Researcher: The target is an antibiotic biosynthesis monooxygenase family protein from Enterobacter cancerogenus.

Target sequence: MIAVLFEAKADPAHQARYLQFAATLKPLLADVDGFIDIERFQSLTTDGKILSLSWWRDEDAVRSWKQNLCHKAAQAEGRESIFTCYRIRVAQVVREYSSETRGHTDV

Starting minibinder: SPEEEAAYSRRDSEEAMDLYMDILMVVMRRGGSYSSRELRRSFRRLRRRASRLARRSKLRKSRRRFRRYRADLDEMIASLEAEIAAQQ

The two are predicted to dock like this:
């Protein structure tokens, strides 16, 4: 299972609008092969900073998403750039623990 | 044919991802003055693209998918129009 961590700094004046529109768009991802889930978080310490955390079945599923995101970010140089303050991390889940499984066999 | 259907499905999925990302880029704008009119103009262009894709897609499931994109864009445009009206 692959996690994609997209960090970006948005204009604080537009943060609420961004989160509202992102919620409207979330159901559209249900048809993307290999997509599992996405959730967005606001930073408690850096004003205007958002983390978009998405979960993907495997690297092949995330490749199209990541490639498109990076390509679109690069194409923005001729307009207002929204990615001058962004970071993307792609991580493989090595181990998972949760309160739902704590009582079964985990040590 | 199954091969043709698979090719249409792949192309439609690529178009849907591309449209999703373009909408996301508009939503994530920063660094300067973003007017409700500028955002509405961008979403109207994307809505026209969604409508074209819904009209031209060969697969029924793809046409439904692009109509969902169009409906979401209409919701976002309506939100922006309310903001613009409140400024008058």
């Amino acid at each position: 299972m692959i996690a994609v961590l997209f960090e970006a700094k948005a204009d604080p004046a537009h943060q609420a609008r961004y989160l509202q529109f992102a919620a409207t768009l979330k159901p559209l991802l249900a048809d993307v092969d290999g997509f599992i889930d996405i959730e967005r978080f606001q930073s408690l310490t850096t004003d205007g900073k958002i983390l978009s955390l998405s979960w993907w079945r495997d690297e092949d599923a995330v490749r199209s998403w990541k490639q498109n995101l990076c390509h679109k970010a690069a194409q923005a140089e001729g307009r207002e750039s929204i990615f001058t303050c962004y970071r993307i991390r792609v991580a493989q889940v090595v181990r998972e623990y949760s309160s739902e499984t704590r009582g079964h066999t985990d040590v | 044919s199954p091969e043709e259907e698979a090719a249409y499905s792949r192309r439609d999925s690529e178009e849907a991802m591309d449209l999703y990302m373009d909408i996301l880029m508009v939503v994530m704008r920063r660094g300067g003055s973003y007017s409700s009119r500028e955002l509405r103009r961008s979403f109207r262009r994307l809505r026209r693209r969604a409508s074209r894709l819904a009209r031209r897609s060969k697969l029924r499931k793809s046409r439904r998918r692009f109509r969902r994109y169009r409906a979401d864009l209409d919701e976002m445009i309506a939100s922006l129009e309310a903001e613009i009206a409140a400024q008058q």

Modeller: All structures and binding effects discussed here are computed, not measured.

Researcher: Binder Asp22 forms a salt bridge with target Lys72. Is a variant with tryptophan in place of Asp22 predicted to gain or lose affinity?

Modeller: It is predicted to lose affinity. Tryptophan still lies against that lysine, but the contact probably cannot make up for the lost charge pair.

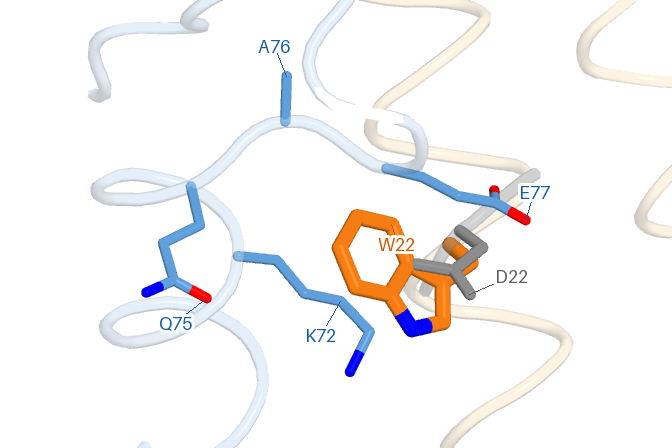
Tryptophan (orange) in place of binder Asp22 (gray), with target residues including Lys72 in blue. Dashes in these pictures mark polar contacts in a single prediction; a bond that most other predictions lack is treated as absent in the text.

Researcher: Binder Met28 rests against target Phe6 and Tyr18. Does glutamate in place of Met28 favour or disfavour predicted binding?

Modeller: The prediction strongly disfavours it, and no reliable bound arrangement emerges. Burying a charge among aromatic rings is probably too costly.

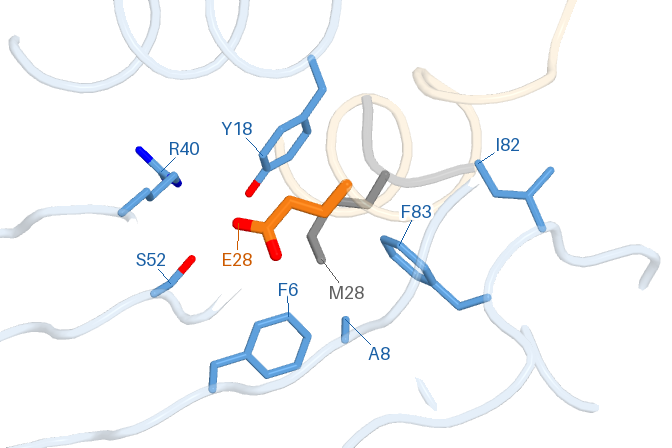
Glutamate in place of binder Met28, with target Phe6, Tyr18 and Phe83.

Researcher: Binder Tyr69, in the third helix, touches target Leu28. Would tryptophan in place of Tyr69 be worth keeping?

Modeller: No, predicted binding declines. The leucine contact survives, but binder Met17 trades target Val32 and Asn68 for Trp56. The larger ring may disturb the surrounding fit.

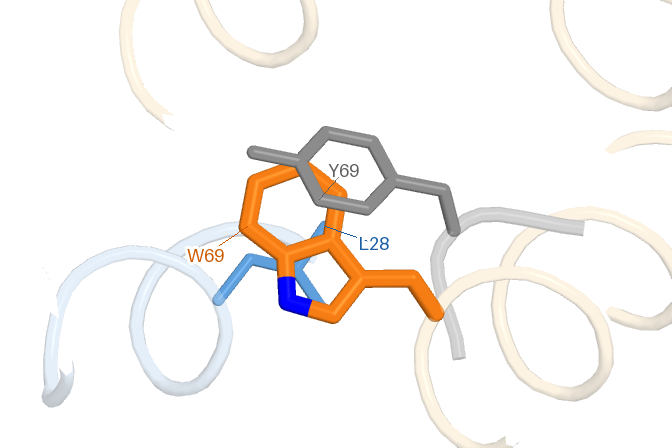
Tryptophan in place of binder Tyr69, with target Leu28.

Researcher: Binder Asp18 also makes a salt bridge to target Lys72. What happens with serine in place of Asp18?

Modeller: Predicted binding goes down. Serine only grazes target Asn68 and Lys72, suggesting that this lysine is best met by both aspartates.

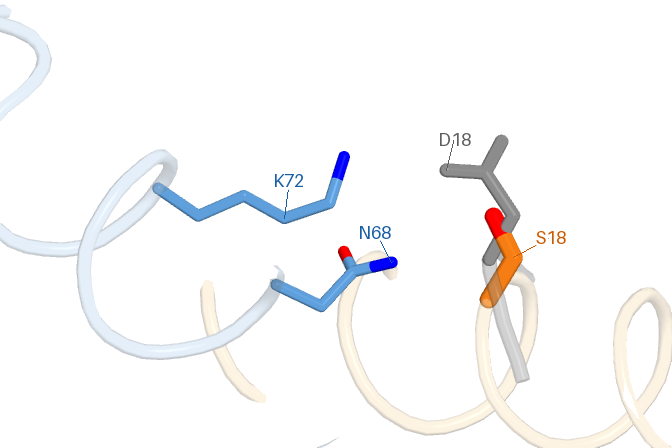
Serine in place of binder Asp18, with target Asn68 and Lys72.

Researcher: Binder Arg30 just brushes target Ser81 and Ile82. Should we expect a gain or loss of affinity with isoleucine in place of Arg30?

Modeller: Neither; predicted affinity holds, and the mutation is not kept. Isoleucine meets target Arg17 and Phe21, and backbone hydrogen bonds form nearby, but binder Met28 leaves target Tyr18. These changes may cancel.

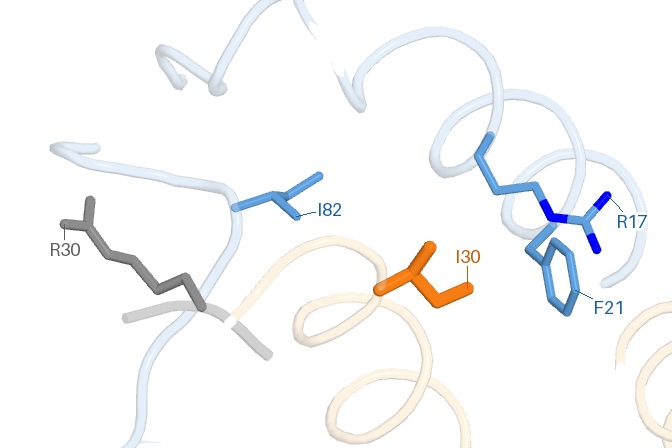
Isoleucine in place of binder Arg30, with target Arg17, Phe21 and Ile82, and the old binder overlaid on the new pose.

Researcher: Binder Val27 sits against target Tyr18 and Phe21. Is tyrosine in place of Val27 favourable or unfavourable?

Modeller: Neither, it seems from the prediction, so valine stays. The binder shifts, with the tyrosine meeting target Arg17 and Phe21. Binder Ser13 gains a hydrogen bond to the backbone of target Asp33, while binder Ile23 loses target Leu25. The shift may accommodate the ring without a net benefit.

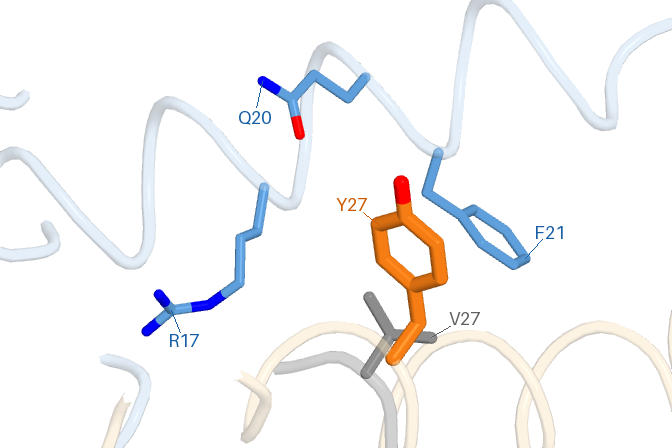
Tyrosine in place of binder Val27, with target Arg17 and Phe21, and the old binder overlaid on the new pose.

Researcher: Binder Met25 contacts target Lys72, Ile82 and Phe83. Would lysine in place of Met25 be worth adopting?

Modeller: Not especially; modelled binding barely changes. Of those partners only Lys72 remains, but new backbone hydrogen bonds, from binder Met21 and Met28 to target Lys72 and Ser81 respectively, may compensate.

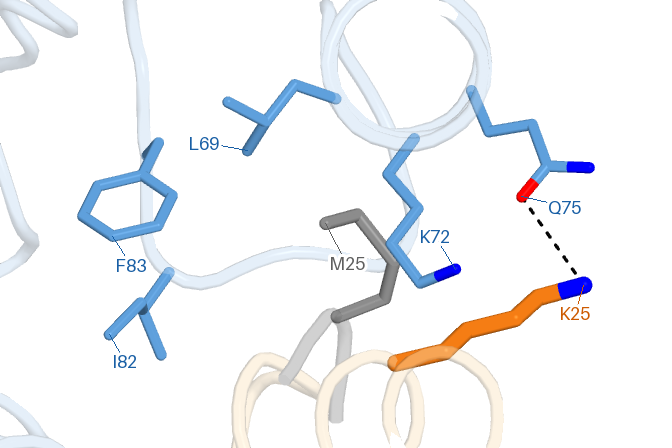
Lysine in place of binder Met25, with target Lys72, Ile82 and Phe83.

Researcher: Back to binder Tyr69, which lies on target Leu28. What happens with isoleucine in place of Tyr69?

Modeller: Predicted binding falls sharply, and the binder cannot be placed with confidence. Given the tryptophan result, tyrosine may offer the reach and flat face that suit this leucine without excess bulk.

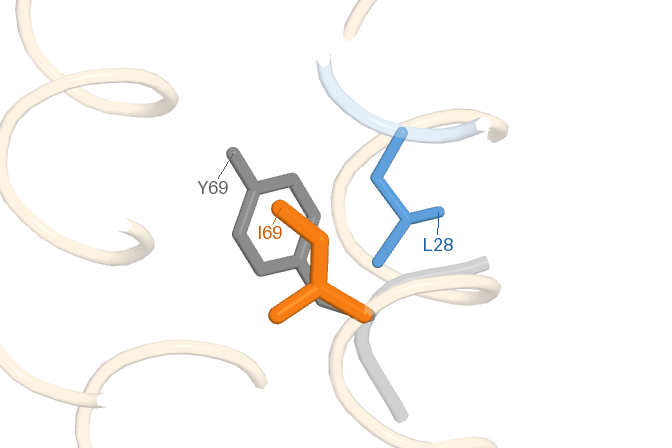
Isoleucine in place of binder Tyr69, with target Leu28.

Researcher: Is isoleucine in place of Met25, the binder residue touching target Lys72, Ile82 and Phe83, expected to raise or lower affinity?

Modeller: It is expected to lower it. Isoleucine keeps only the Lys72 contact, but so does the tolerated lysine. This helical position may prefer a long, flexible side chain to one branched near the backbone.

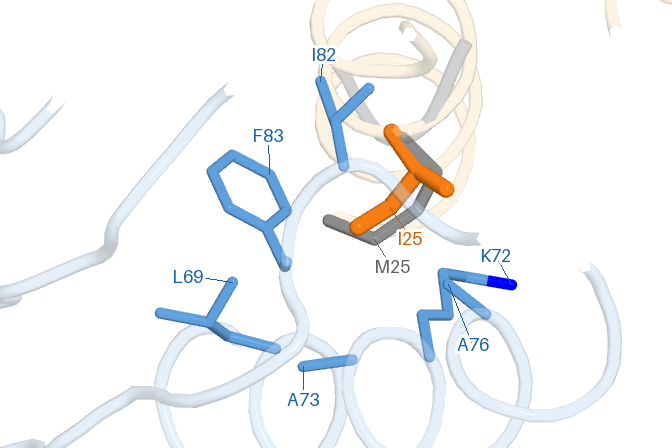
Isoleucine in place of binder Met25, with target Lys72, Ile82 and Phe83.

Researcher: Binder Leu24 scarcely reaches target Tyr18 and Arg40. Does methionine in place of Leu24 favour or disfavour modelled binding?

Modeller: The prediction favours it, and this becomes the best design so far. Methionine settles against target Tyr18, probably through its longer reach. The backbone of binder Met28 also gains a hydrogen bond to target Ile82, and that of binder Gly31 to target His14.

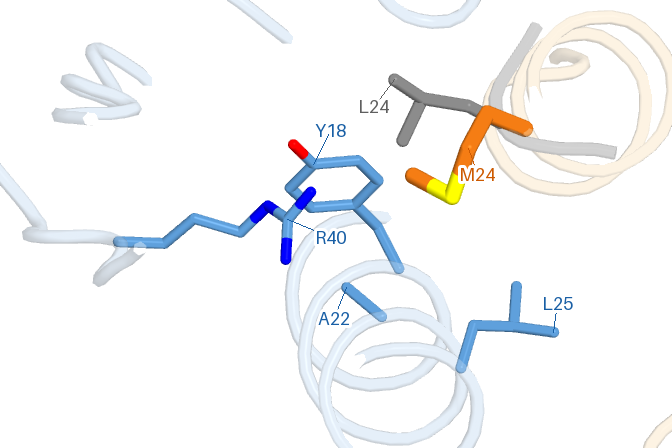
Methionine in place of binder Leu24, with target Tyr18 and Arg40.

Researcher: Binder Met24 carries forward, then. Binder Asp72 touches target Thr24 and Leu28. Would leucine in place of Asp72 be worth keeping?

Modeller: Not especially; predicted binding hardly moves. Leucine keeps target Leu28 while binder Met76 takes over target Thr24, so contacts seem redistributed more than improved.

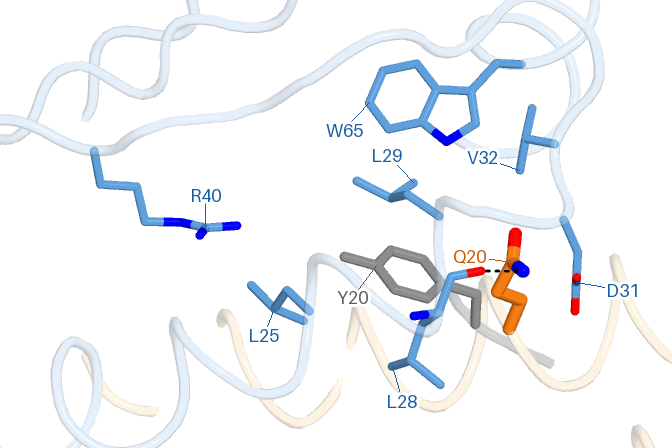
Leucine in place of binder Asp72, with target Thr24 and Leu28.

Researcher: Binder Tyr20 nestles among target Leu25, Leu28, Leu29 and Trp65. What happens with glutamine in place of Tyr20?

Modeller: Predicted binding drops steeply, with no dependable pose. A smaller, polar side chain probably cannot replace the ring in this hydrophobic patch.

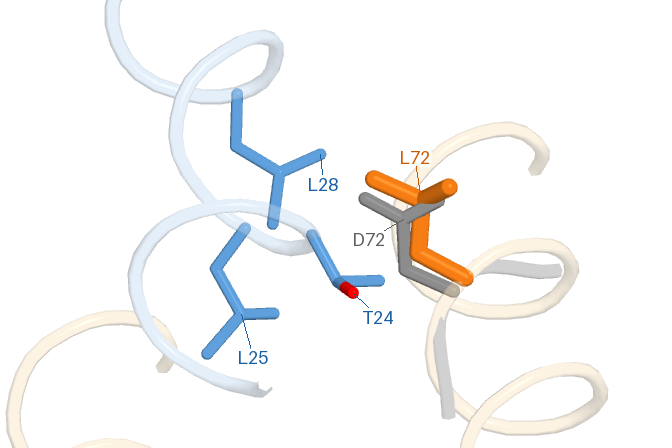
Glutamine in place of binder Tyr20, with target Leu25, Leu28, Leu29 and Trp65.

Researcher: Binder Arg30 now lies along target Glu80, Ser81 and Ile82, with a backbone hydrogen bond to Glu80. Is affinity predicted to rise or fall with methionine in place of Arg30?

Modeller: It is predicted to fall. Methionine moves to target Arg17 and Phe21, its backbone hydrogen-bonding to that arginine. The bonds from binder Met28 to target Ile82 and binder Gly31 to target His14 disappear, which may outweigh the gains.

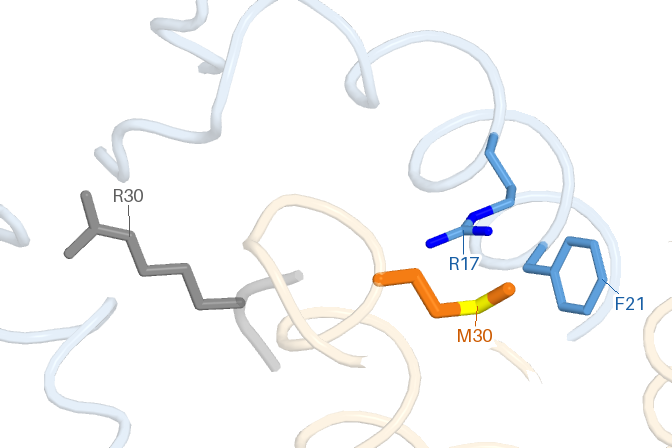
Methionine in place of binder Arg30, with target Arg17 and Phe21, and the old binder overlaid on the new pose.

Researcher: Binder Met21 touches target Trp65, Asn68, Leu69 and Lys72. Is isoleucine in place of Met21 favoured or disfavoured?

Modeller: Strongly disfavoured in the prediction. Isoleucine has the same partners, so these do not explain the drop. Its branched shape may unsettle its neighbours, as binder Tyr20 loses target Leu28 and binder Met17 loses target Val32 and Asn68.

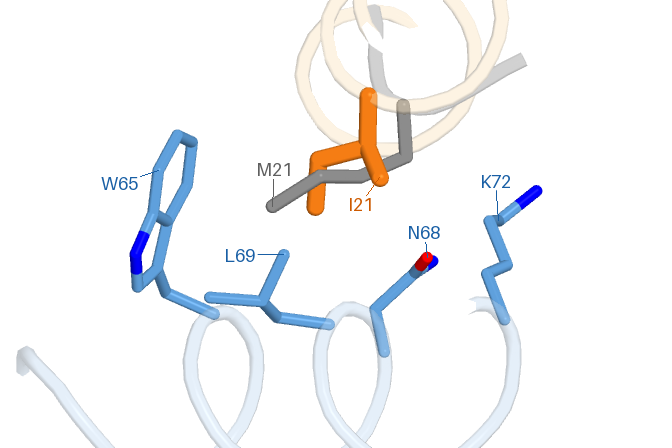
Isoleucine in place of binder Met21, with target Trp65, Asn68, Leu69 and Lys72.

Researcher: Binder Met17 contacts target Val32, Trp65 and Asn68. Would tyrosine in place of Met17 be worth adopting?

Modeller: No, computed binding declines greatly. Tyrosine exchanges target Asn68 for Trp56, while binder Met21 loses target Trp65 and binder Val27 loses target Tyr18. The rigid ring may spoil the seating of the first helix.

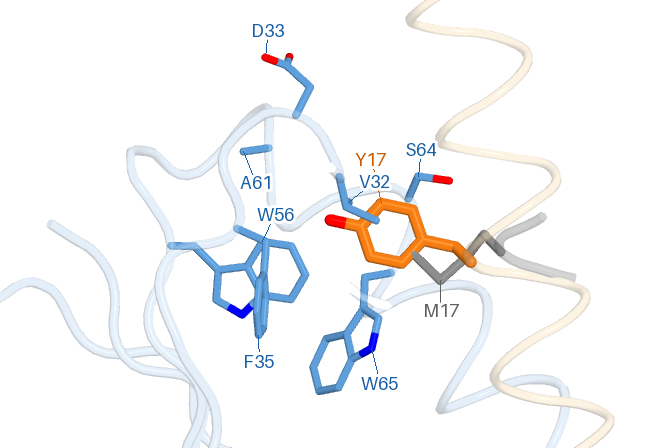
Tyrosine in place of binder Met17, with target Val32, Trp56 and Trp65.

Researcher: Binder Arg29 makes only glancing contact with target Glu80, Ser81 and Ile82. What happens with valine in place of Arg29?

Modeller: Predicted binding goes down. Valine meets target Ala76 and Ser81, but binder Arg30 loses target Ile82. The contacts give no clear explanation; valine's poor fit to helices may contribute.

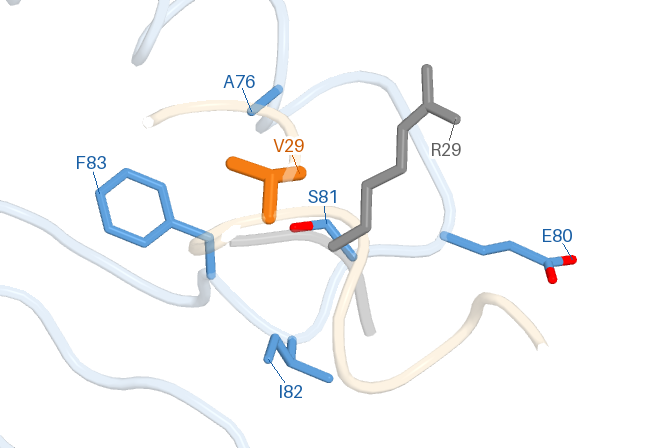
Valine in place of binder Arg29, with target Ala76, Ser81 and Ile82.

Researcher: Binder Arg30 still lies along target Glu80, Ser81 and Ile82. Is a variant with serine in place of Arg30 expected to gain or lose affinity?

Modeller: It is expected to gain affinity, and becomes the best design so far. Serine touches target Arg17 and Phe21, with a backbone hydrogen bond to that arginine. Methionine does so too, but with serine, binder Met28 keeps its bond to target Ile82 and binder Val27 reaches target Leu25. A small side chain may let the helix settle more easily.

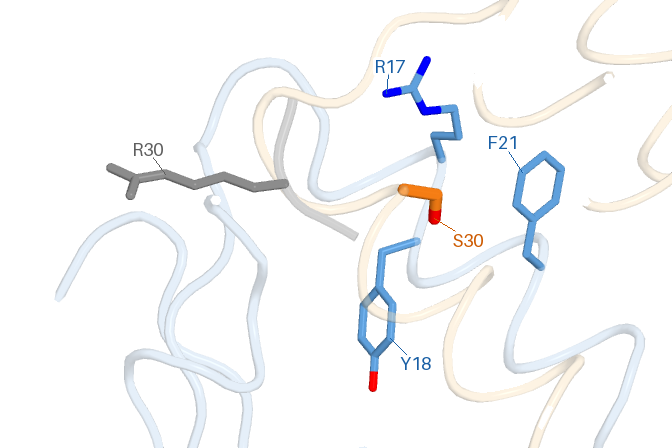
Serine in place of binder Arg30, with target Arg17 and Phe21, and the old binder overlaid on the new pose.

Researcher: With that serine kept, binder Val27 touches target Tyr18, Phe21, Ala22 and Leu25. Does phenylalanine in place of Val27 favour or disfavour predicted binding?

Modeller: The prediction strongly disfavours it. The ring keeps those partners, but binder Tyr20 loses target Trp65 and binder Ser30 no longer rests against target Arg17. Crowding is plausible, since the tolerated tyrosine at this position comes with a shifted pose and a different background.

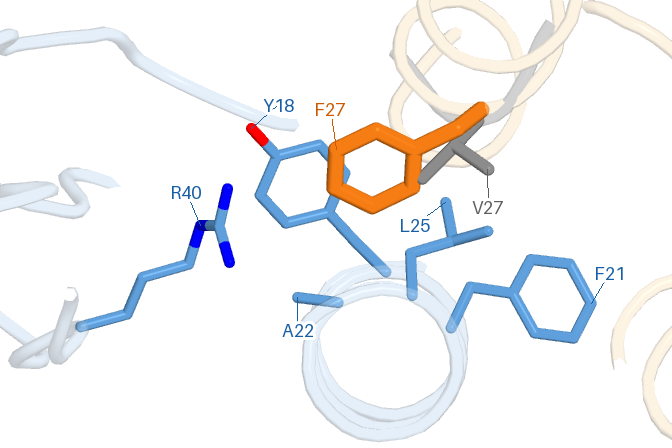
Phenylalanine in place of binder Val27, with target Tyr18, Phe21, Ala22 and Leu25.

Researcher: Which design is best overall?

Modeller: The binder with methionine in place of Leu24 and serine in place of Arg30. It is predicted to bind far better than the start, with a confidently modelled interface.

Its sequence: SPEEEAAYSRRDSEEAMDLYMDIMMVVMRSGGSYSSRELRRSFRRLRRRASRLARRSKLRKSRRRFRRYRADLDEMIASLEAEIAAQQ

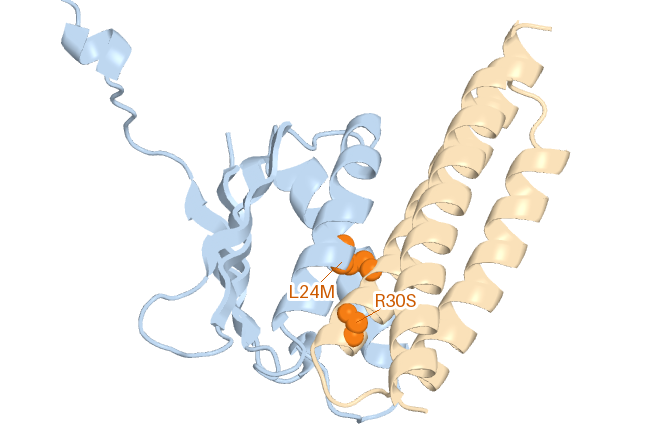
The final complex, with the target pale blue, the binder pale orange, and binder Met24 and Ser30 as orange spheres.

Researcher: What does this target want from a binder?

Modeller: The predictions favour a closely fitted hydrophobic face on the binder's first helix. Aromatic Tyr20 covers target Leu25, Leu28, Leu29 and Trp65. The binder's flexible Met17 and Met21 meet target Trp65, its Met28 meets target Phe6 and Phe83, and its compact Val27 sits by target Tyr18 and Phe21. Methionine is preferred to leucine at binder position 24, and small serine is the best residue tried at 30. On the third helix, binder Tyr69 suits target Leu28.

Around that core, the predictions favour complementary charges, notably binder Asp18 and Asp22 beside target Lys72. The final model also pairs binder Arg65 and Arg68 with target Asp31, binder Glu38 with target Arg79, and binder Glu83 with target Arg17, though no variant tests these.

On the binder, they argue against removing the charge at 18 or 22, burying glutamate at 28, giving up the ring at 20 or 69, or placing side chains branched near the backbone at 21, 25 or 29. Extra hydrophobic surface is no sure benefit either: tyrosine at 17, phenylalanine at 27, methionine at 30 and tryptophan at 69 all lower predicted binding.